Client: The target is 2,3-diketo-5-methylthio-1-phosphopentane phosphatase from Veillonella seminalis.

Target sequence: MSSDNPSTPIIAICYDFDKTLTPDDMQSQGFIQSVGHDVSHFWQESNKLSTDNNMDQILAYMYKMIDESRGQIVFNKKTLMEAAQNIKFFKGVETWFDRITKFGKDNNIKIEHYIISSGLKEMIEDTSIFNHFKQVYASSYLFNEKGEAI

Starting minibinder: LRFVRRRRYRLRSDRGRELAIDSERYIDEEDGRKIIVARVELPNGSAILVAFRLAKGGSDDDAERILRDLFELI

Predicted complex (target, then binder):
């Protein structure tokens, strides 16, 4: 008790989302199929759009998702929420956060979790694991007053 | 922050899993405490980043032990 320890030690853990917590990209687990597109072909076109126009790759796939939805589905926050329900995690991921938090408590360590992702914030926020994260840093769409992505 | 050194090593778990660690040590100039920032490469080739402060008087061996204990849970 006489030790100079004014605060509980913190371990911060930062994760990428796609291919780190999940075996597939989040867009590839339902959305691309819902607009009638082949997954491999979608990414091929997105990458070509990026290289042909000297365009950021995140901007390219975000544009492609809107473009492919026209005349097929309404692209809004609900659409992204529904797509997020199809996201599958690697075995052990969904129990990891409680397990590491218990390790922290047993050792008087506070664990903080963060996501830094090139994927969509709106989808990550609708997964079962979201509430474990202190902050999620990812790409976001702008939505109009009707709730549609623009 | 003041950079102190970088260490690259492998941790072997009791379950036989081997993780590649690329760890950097810093000194927090405000309180003199050591900060570890470790990039941990997972078996699938992806990586996570782990950052923490060592207790005053903490050593490199303490940092390695913390990382080892943490990743036995993976």
């Amino acid at each position: 008790m006489s030790s100079d320890n004014p605060s509980t030690p913190i371990i911060a853990i930062c994760y990428d989302f796609d291919k780190t917590l999940t075996p597939d990209d989040m867009q590839s687990q339902g959305f691309i199929q819902s607009v009638g597109h082949d997954v491999s072909h979608f990414w091929q076109e997105s990458n070509k759009l990026s290289t042909d126009n000297n365009m950021d790759q995140i901007l390219a796939y975000m544009y492609k998702m809107i473009d492919e939805s026209r005349g097929q589905i309404v692209f809004n926050k609900k659409t992204l929420m529904e797509a997020a329900q199809n996201i599958k995690f690697f075995k052990g991921v969904e129990t990891w956060f409680d397990r590491i938090t218990k390790f922290g408590k047993d050792n008087n360590i506070k664990i903080e979790h963060y996501i830094i992702s090139s994927g969509l914030k709106e989808m990550i926020e609708d997964t079962s694991i979201f509430n474990h994260f202190k902050q999620v840093y990812a790409s976001s769409y702008l939505f109009n007053e009707k709730g549609e992505a623009i | 922050l003041r950079f102190v050194r970088r260490r690259r090593y492998r941790l072997r778990s009791d379950r036989g899993r081997e993780l590649a660690i690329d760890s950097e040590r810093y000194i927090d100039e405000e309180d003199g405490r050591k900060i570890i920032v470790a990039r941990v490469e997972l078996p699938n080739g992806s990586a996570i980043l782990v950052a923490f402060r060592l207790a005053k008087g903490g050593s490199d061996d303490d940092a390695e032990r913390i990382l080892r204990d943490l990743f036995e849970l993976i």

Consultant: All structures and binding outcomes here are predictions, with no affinity measurements behind them.

Client: The first round changes binder Lys56 to Glu. What happens?

Consultant: Predicted affinity falls. The loop lysine has no lasting contact with the target, whereas glutamate puts a negative charge near target Asp4, suggesting repulsion. The start remains the running best.

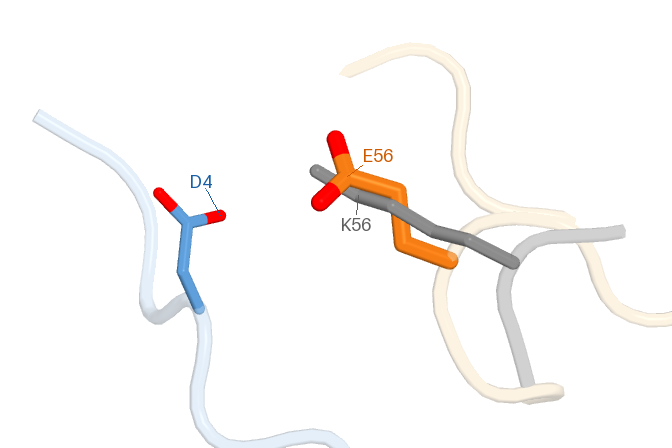
Lys56 to Glu near target Asp4, with the old side chain gray, the new one orange and target residues blue. In every panel, a dashed line is a polar contact in that particular model; the discussion ignores those that don't recur across predictions.

Client: What about Leu70 to Tyr?

Consultant: It is predicted to be strongly deleterious. Leu70, on the binder's helix, rests against target Ile100 and Phe103. With tyrosine there is no reliable binding arrangement, perhaps because a large ring with a polar tip suits this greasy patch poorly.

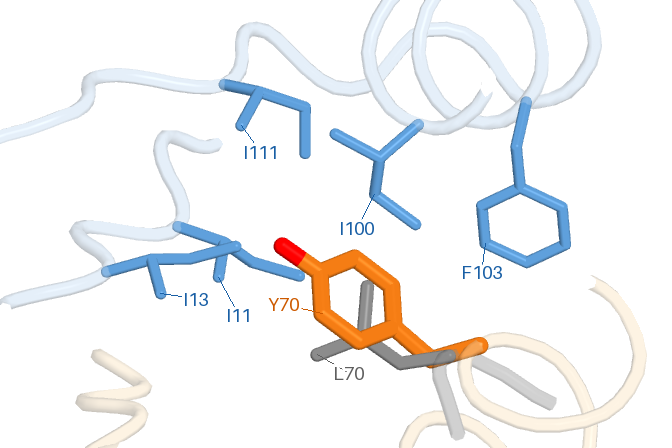
Leu70 to Tyr, with target Ile11, Ile13, Ile100, Phe103 and Ile111.

Client: And Leu73 to Ile?

Consultant: Predicted affinity holds about level. Just past the helix, Leu73 touches target Ile100 and Phe103, and its backbone hydrogen-bonds to target Arg99. Isoleucine retains only the Phe103 contact, apparently at little cost. Leucine stays.

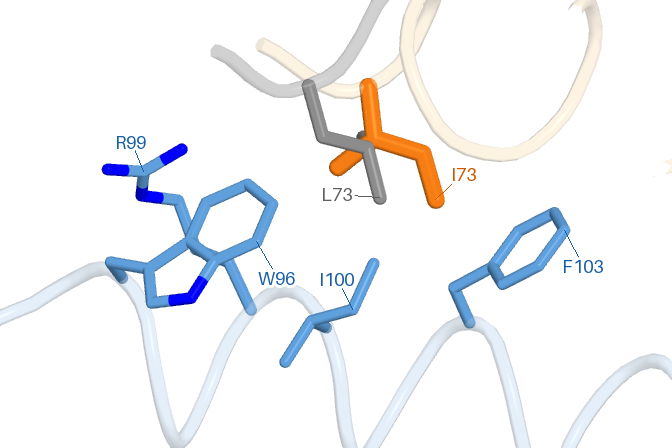
Leu73 to Ile, with target Trp96, Arg99, Ile100 and Phe103.

Client: How do Leu42 to Met and Leu70 to Phe fare together?

Consultant: They are expected to reduce affinity. Neither side chain at binder strand position 42 engages the target consistently. Phe70 keeps leucine's partners and adds target Ile13, so the contacts don't explain the decline, and neither replacement can be singled out.

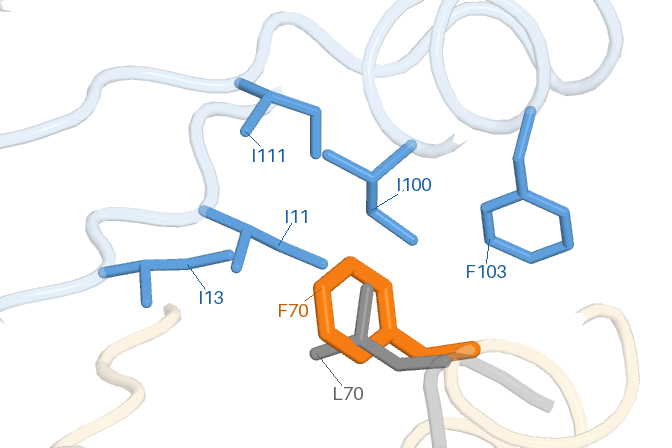
Leu70 to Phe, with target Ile11, Ile13, Ile100, Phe103 and Ile111.

Client: Next, Leu73 to Phe with Ile74 to Val?

Consultant: Predicted affinity drops. Phe73 lies against target Arg99, Ile100 and Phe103 but lacks the backbone hydrogen bond. The terminal valine touches target Trp96, as isoleucine does, with less hydrophobic surface to offer. Either could contribute, though Ile73 loses that same bond harmlessly.

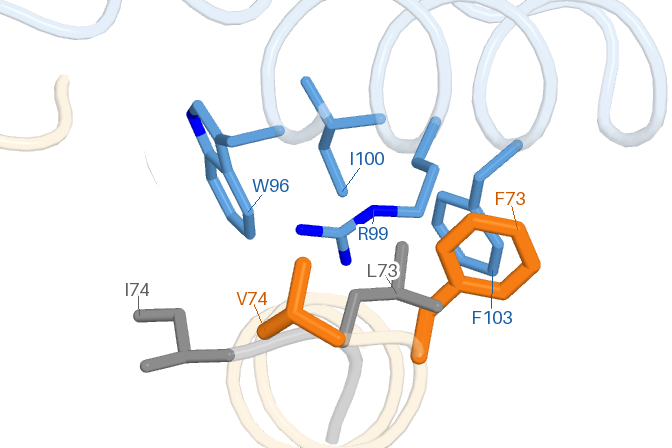
Leu73 to Phe and Ile74 to Val, with target Trp96, Arg99, Ile100 and Phe103.

Client: What does Ser46 to Gln do?

Consultant: Predicted affinity falls sharply. Ser46, on the binder's fourth strand, nestles against Thr20 in a target loop. Glutamine leaves the complex without a dependable model, so a longer side chain may be hard to accommodate here.

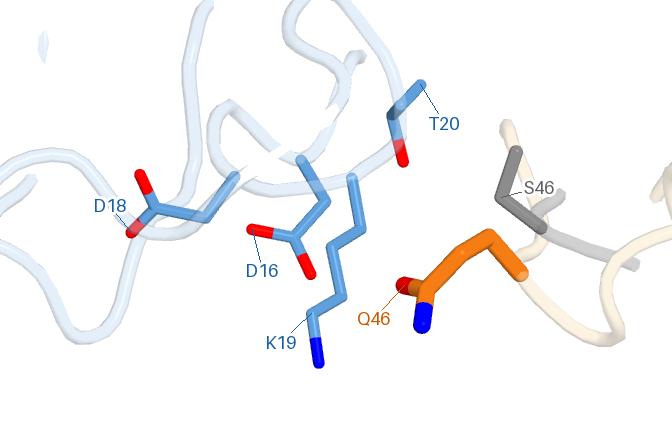
Ser46 to Gln, with target Asp16, Asp18, Lys19 and Thr20.

Client: And Asp69 to Tyr, on the helix?

Consultant: This is expected to reduce affinity greatly. Aspartate leans on target Phe103. Tyrosine might in principle stack with that ring, but no convincing complex emerges, possibly because of its bulk.

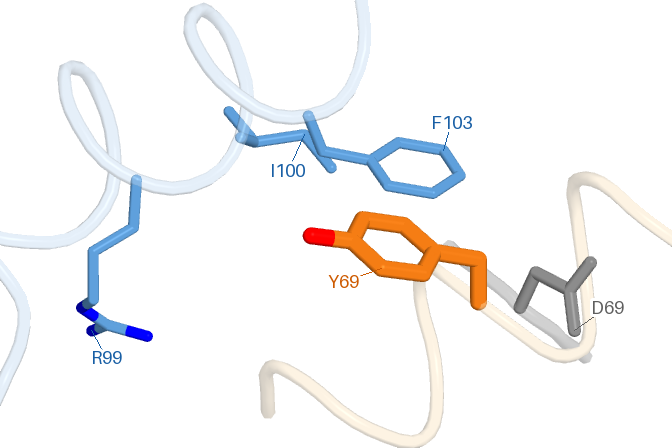
Asp69 to Tyr, with target Arg99, Ile100 and Phe103.

Client: How about Asp69 to Glu?

Consultant: That is predicted to be neutral. Glutamate is one carbon longer and preserves both the charge and the contact with target Phe103.

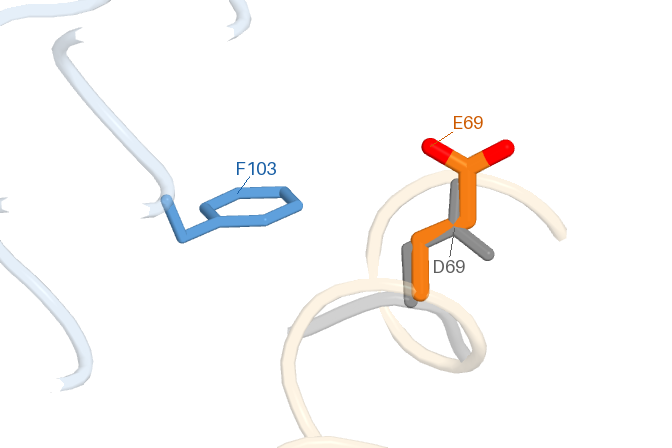
Asp69 to Glu beside target Phe103.

Client: And Asp69 to Gly?

Consultant: Predicted affinity hardly moves. Glycine only grazes target Phe103, while binder Leu70 picks up target Ile11. The acidic side chain therefore seems dispensable, although the running best keeps it.

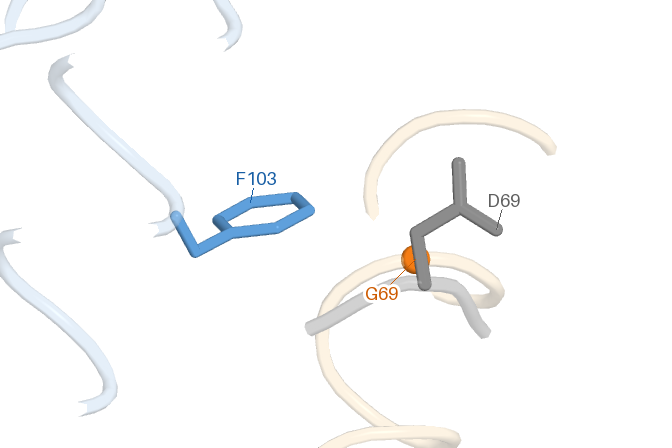
Asp69 to Gly beside target Phe103.

Client: What comes of Ile48 to Leu with Arg53 to His?

Consultant: The pair is predicted to be deleterious. Both sit on the binder's fourth strand. Leu48 meets target Tyr15, as isoleucine does. Where Arg53 merely brushes target Ile10, His53 forms a hydrogen bond between their backbones, and binder Ile66 gains target Ile11. These contacts don't account for the loss. The start is still the running best.

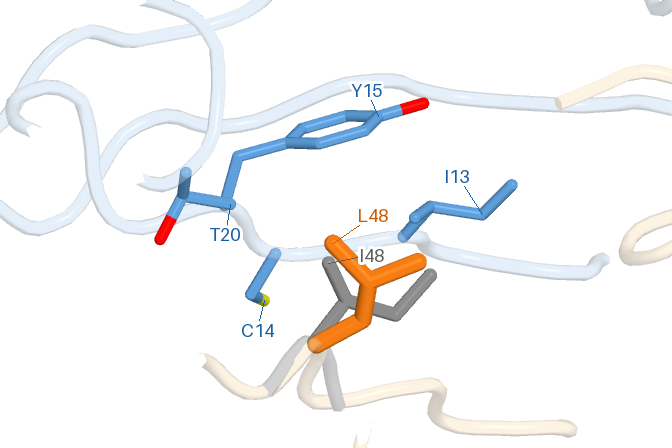
Ile48 to Leu, with target Ile13, Cys14, Tyr15 and Thr20.

Client: What about Leu73 to Gln?

Consultant: Predicted affinity rises, making this the running best. Glutamine keeps leucine's backbone bond to target Arg99 and its contacts with Ile100 and Phe103, while binder Asp69 loses touch with Phe103. No new contact explains the gain. Possibly a polar amide suits a partly exposed spot near the chain's end.

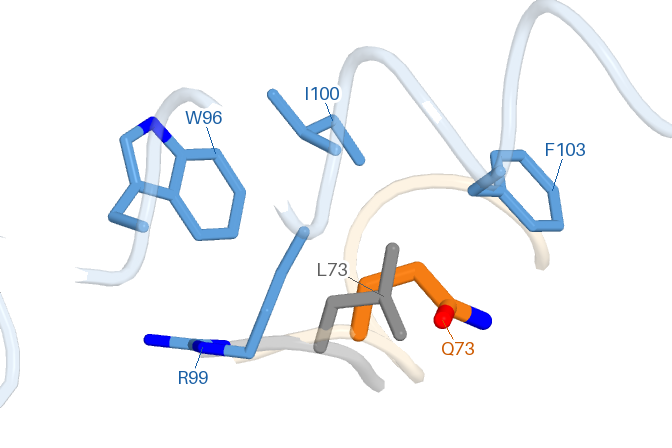
Leu73 to Gln, with target Trp96, Arg99, Ile100 and Phe103.

Client: With Gln73 in place, what does Ser46 to Glu do?

Consultant: It is expected to reduce affinity. Glutamate trades serine's contact with target Thr20 for one with Lys19, and brings its charge close to target Asp16. Binder Asn44 gains a hydrogen bond to the Lys19 backbone and Asp69 regains target Phe103, yet serine is still favored. Repulsion may contribute, but uncharged glutamine also fares badly, so length is the likelier shared problem.

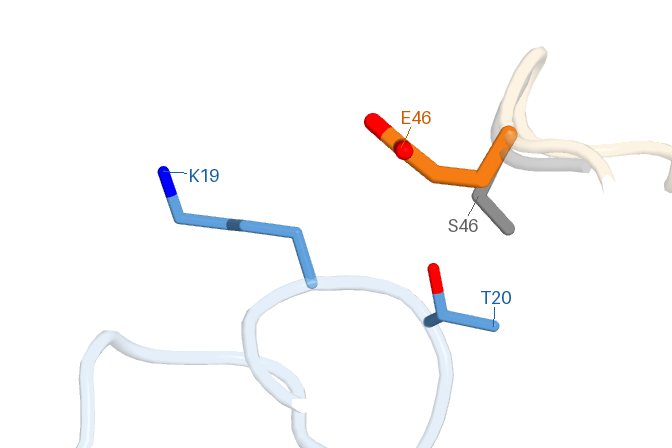
Ser46 to Glu, with target Lys19 and Thr20.

Client: And Glu29 to Pro with Glu72 to Arg?

Consultant: Together they are expected to enhance affinity, and both join Gln73 in the running best. Neither loop position 29 nor helix position 72 has a persistent target contact, before or after. Elsewhere, binder Asn44 and Ser46 gain hydrogen bonds to the backbone of target Lys19. However, Gln73 loses target Ile100 and Phe103, and binder Arg15 approaches the similarly charged target Arg99. The benefit may be indirect, through a stiffer loop or a less negative binder, and cannot be assigned to either replacement.

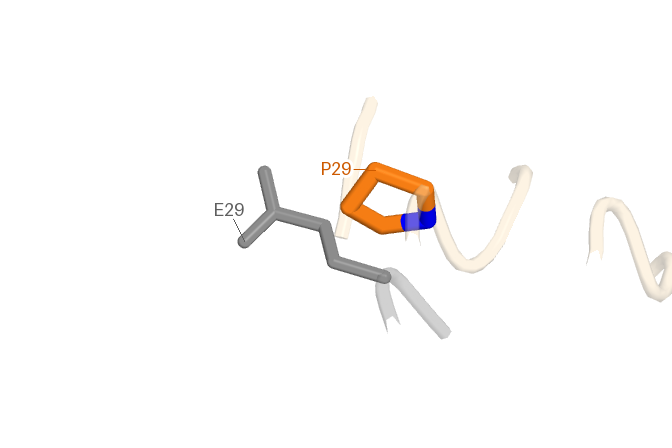
Glu29 to Pro, with no target residue near enough to draw.

Client: What follows from Leu42 to Pro with Ile74 to Pro?

Consultant: Predicted affinity falls steeply. Position 42 loses its faint contact with target Thr20. Pro74 gives up target Trp96 and takes over the backbone bond to Arg99 from Gln73. Binder Asn44 loses target Lys19 and Leu70 loses target Ile11, although Val50 gains target Ile13 and Gln73 recovers Ile100 and Phe103. Proline lacks a backbone NH and may disrupt the strand at 42, but losing the tryptophan contact could matter too.

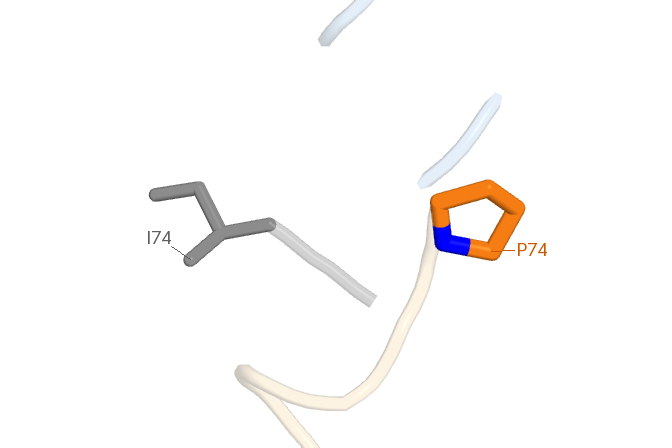
Ile74 to Pro, with the old binder overlaid on the new pose and no target residue near enough to draw.

Client: How does Ile66 to Leu fare?

Consultant: Predicted affinity is essentially unchanged. This helix isoleucine only skims target Ile11, while leucine settles against Ile11 and Phe103, and binder Val50 gains target Ile13. Extra hydrophobic contact brings no clear benefit, so isoleucine stays.

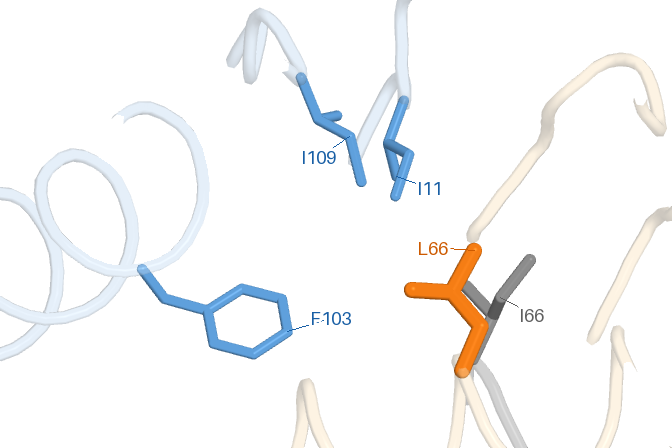
Ile66 to Leu, with target Ile11, Phe103 and Ile109.

Client: And Arg53 to Ser with Leu70 to Glu?

Consultant: That combination is predicted to be highly deleterious, and yields no trustworthy complex. Arg53 has only marginal contact with target Ile10, whereas Leu70 sits against target Ile11, Ile100 and Phe103. Putting a charge among those nonpolar residues is the likelier cause, though the two effects are not separated.

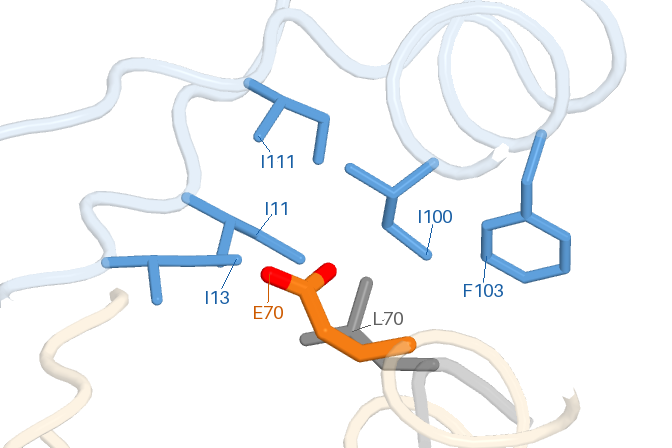
Leu70 to Glu, overlaid on the earlier design's pose, with target Ile11, Ile13, Ile100, Phe103 and Ile111.

Client: Which design comes out best overall?

Consultant: The one carrying Glu29 to Pro, Glu72 to Arg and Leu73 to Gln. Its predicted affinity is far above the start's, and its interface is modelled with confidence.

Final sequence: LRFVRRRRYRLRSDRGRELAIDSERYIDPEDGRKIIVARVELPNGSAILVAFRLAKGGSDDDAERILRDLFRQI

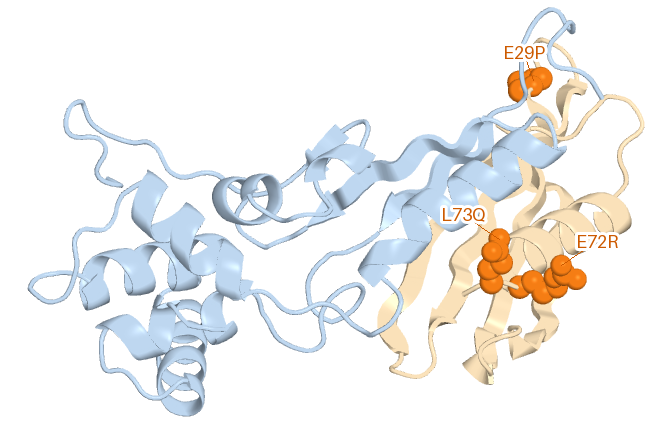
The final complex, target pale blue and binder pale orange, with side chains that differ from the start as orange spheres.

Client: So what does this target want from a binder?

Consultant: The predictions favor a strand paired with the target's own, with binder Leu49 and Ala51 bonding backbone to backbone with target Cys14 and Ala12. Alongside, hydrophobic Ile48 and Phe52 cover target Tyr15 and Ile11. At the strand's start, a small serine at 46 fits against target Thr20 and, with Asn44, bonds to the backbone of target Lys19.

On the helix side, they favor leucine at 70 against target Ile11, Ile100 and Phe103, and hydrophobic Phe71 and Ile74 against target Trp96. Glutamine is preferred at 73, where the backbone bonds to target Arg99. Position 69 tolerates an acid or glycine, 66 takes isoleucine or leucine, and Pro29 and Arg72 are favored as a pair.

They disfavor glutamine or glutamate at 46, glutamate at 56, and tyrosine at 69 or 70. Phenylalanine or glutamate at 70 and proline at 42 or 74 also look risky, though each appears only alongside another replacement.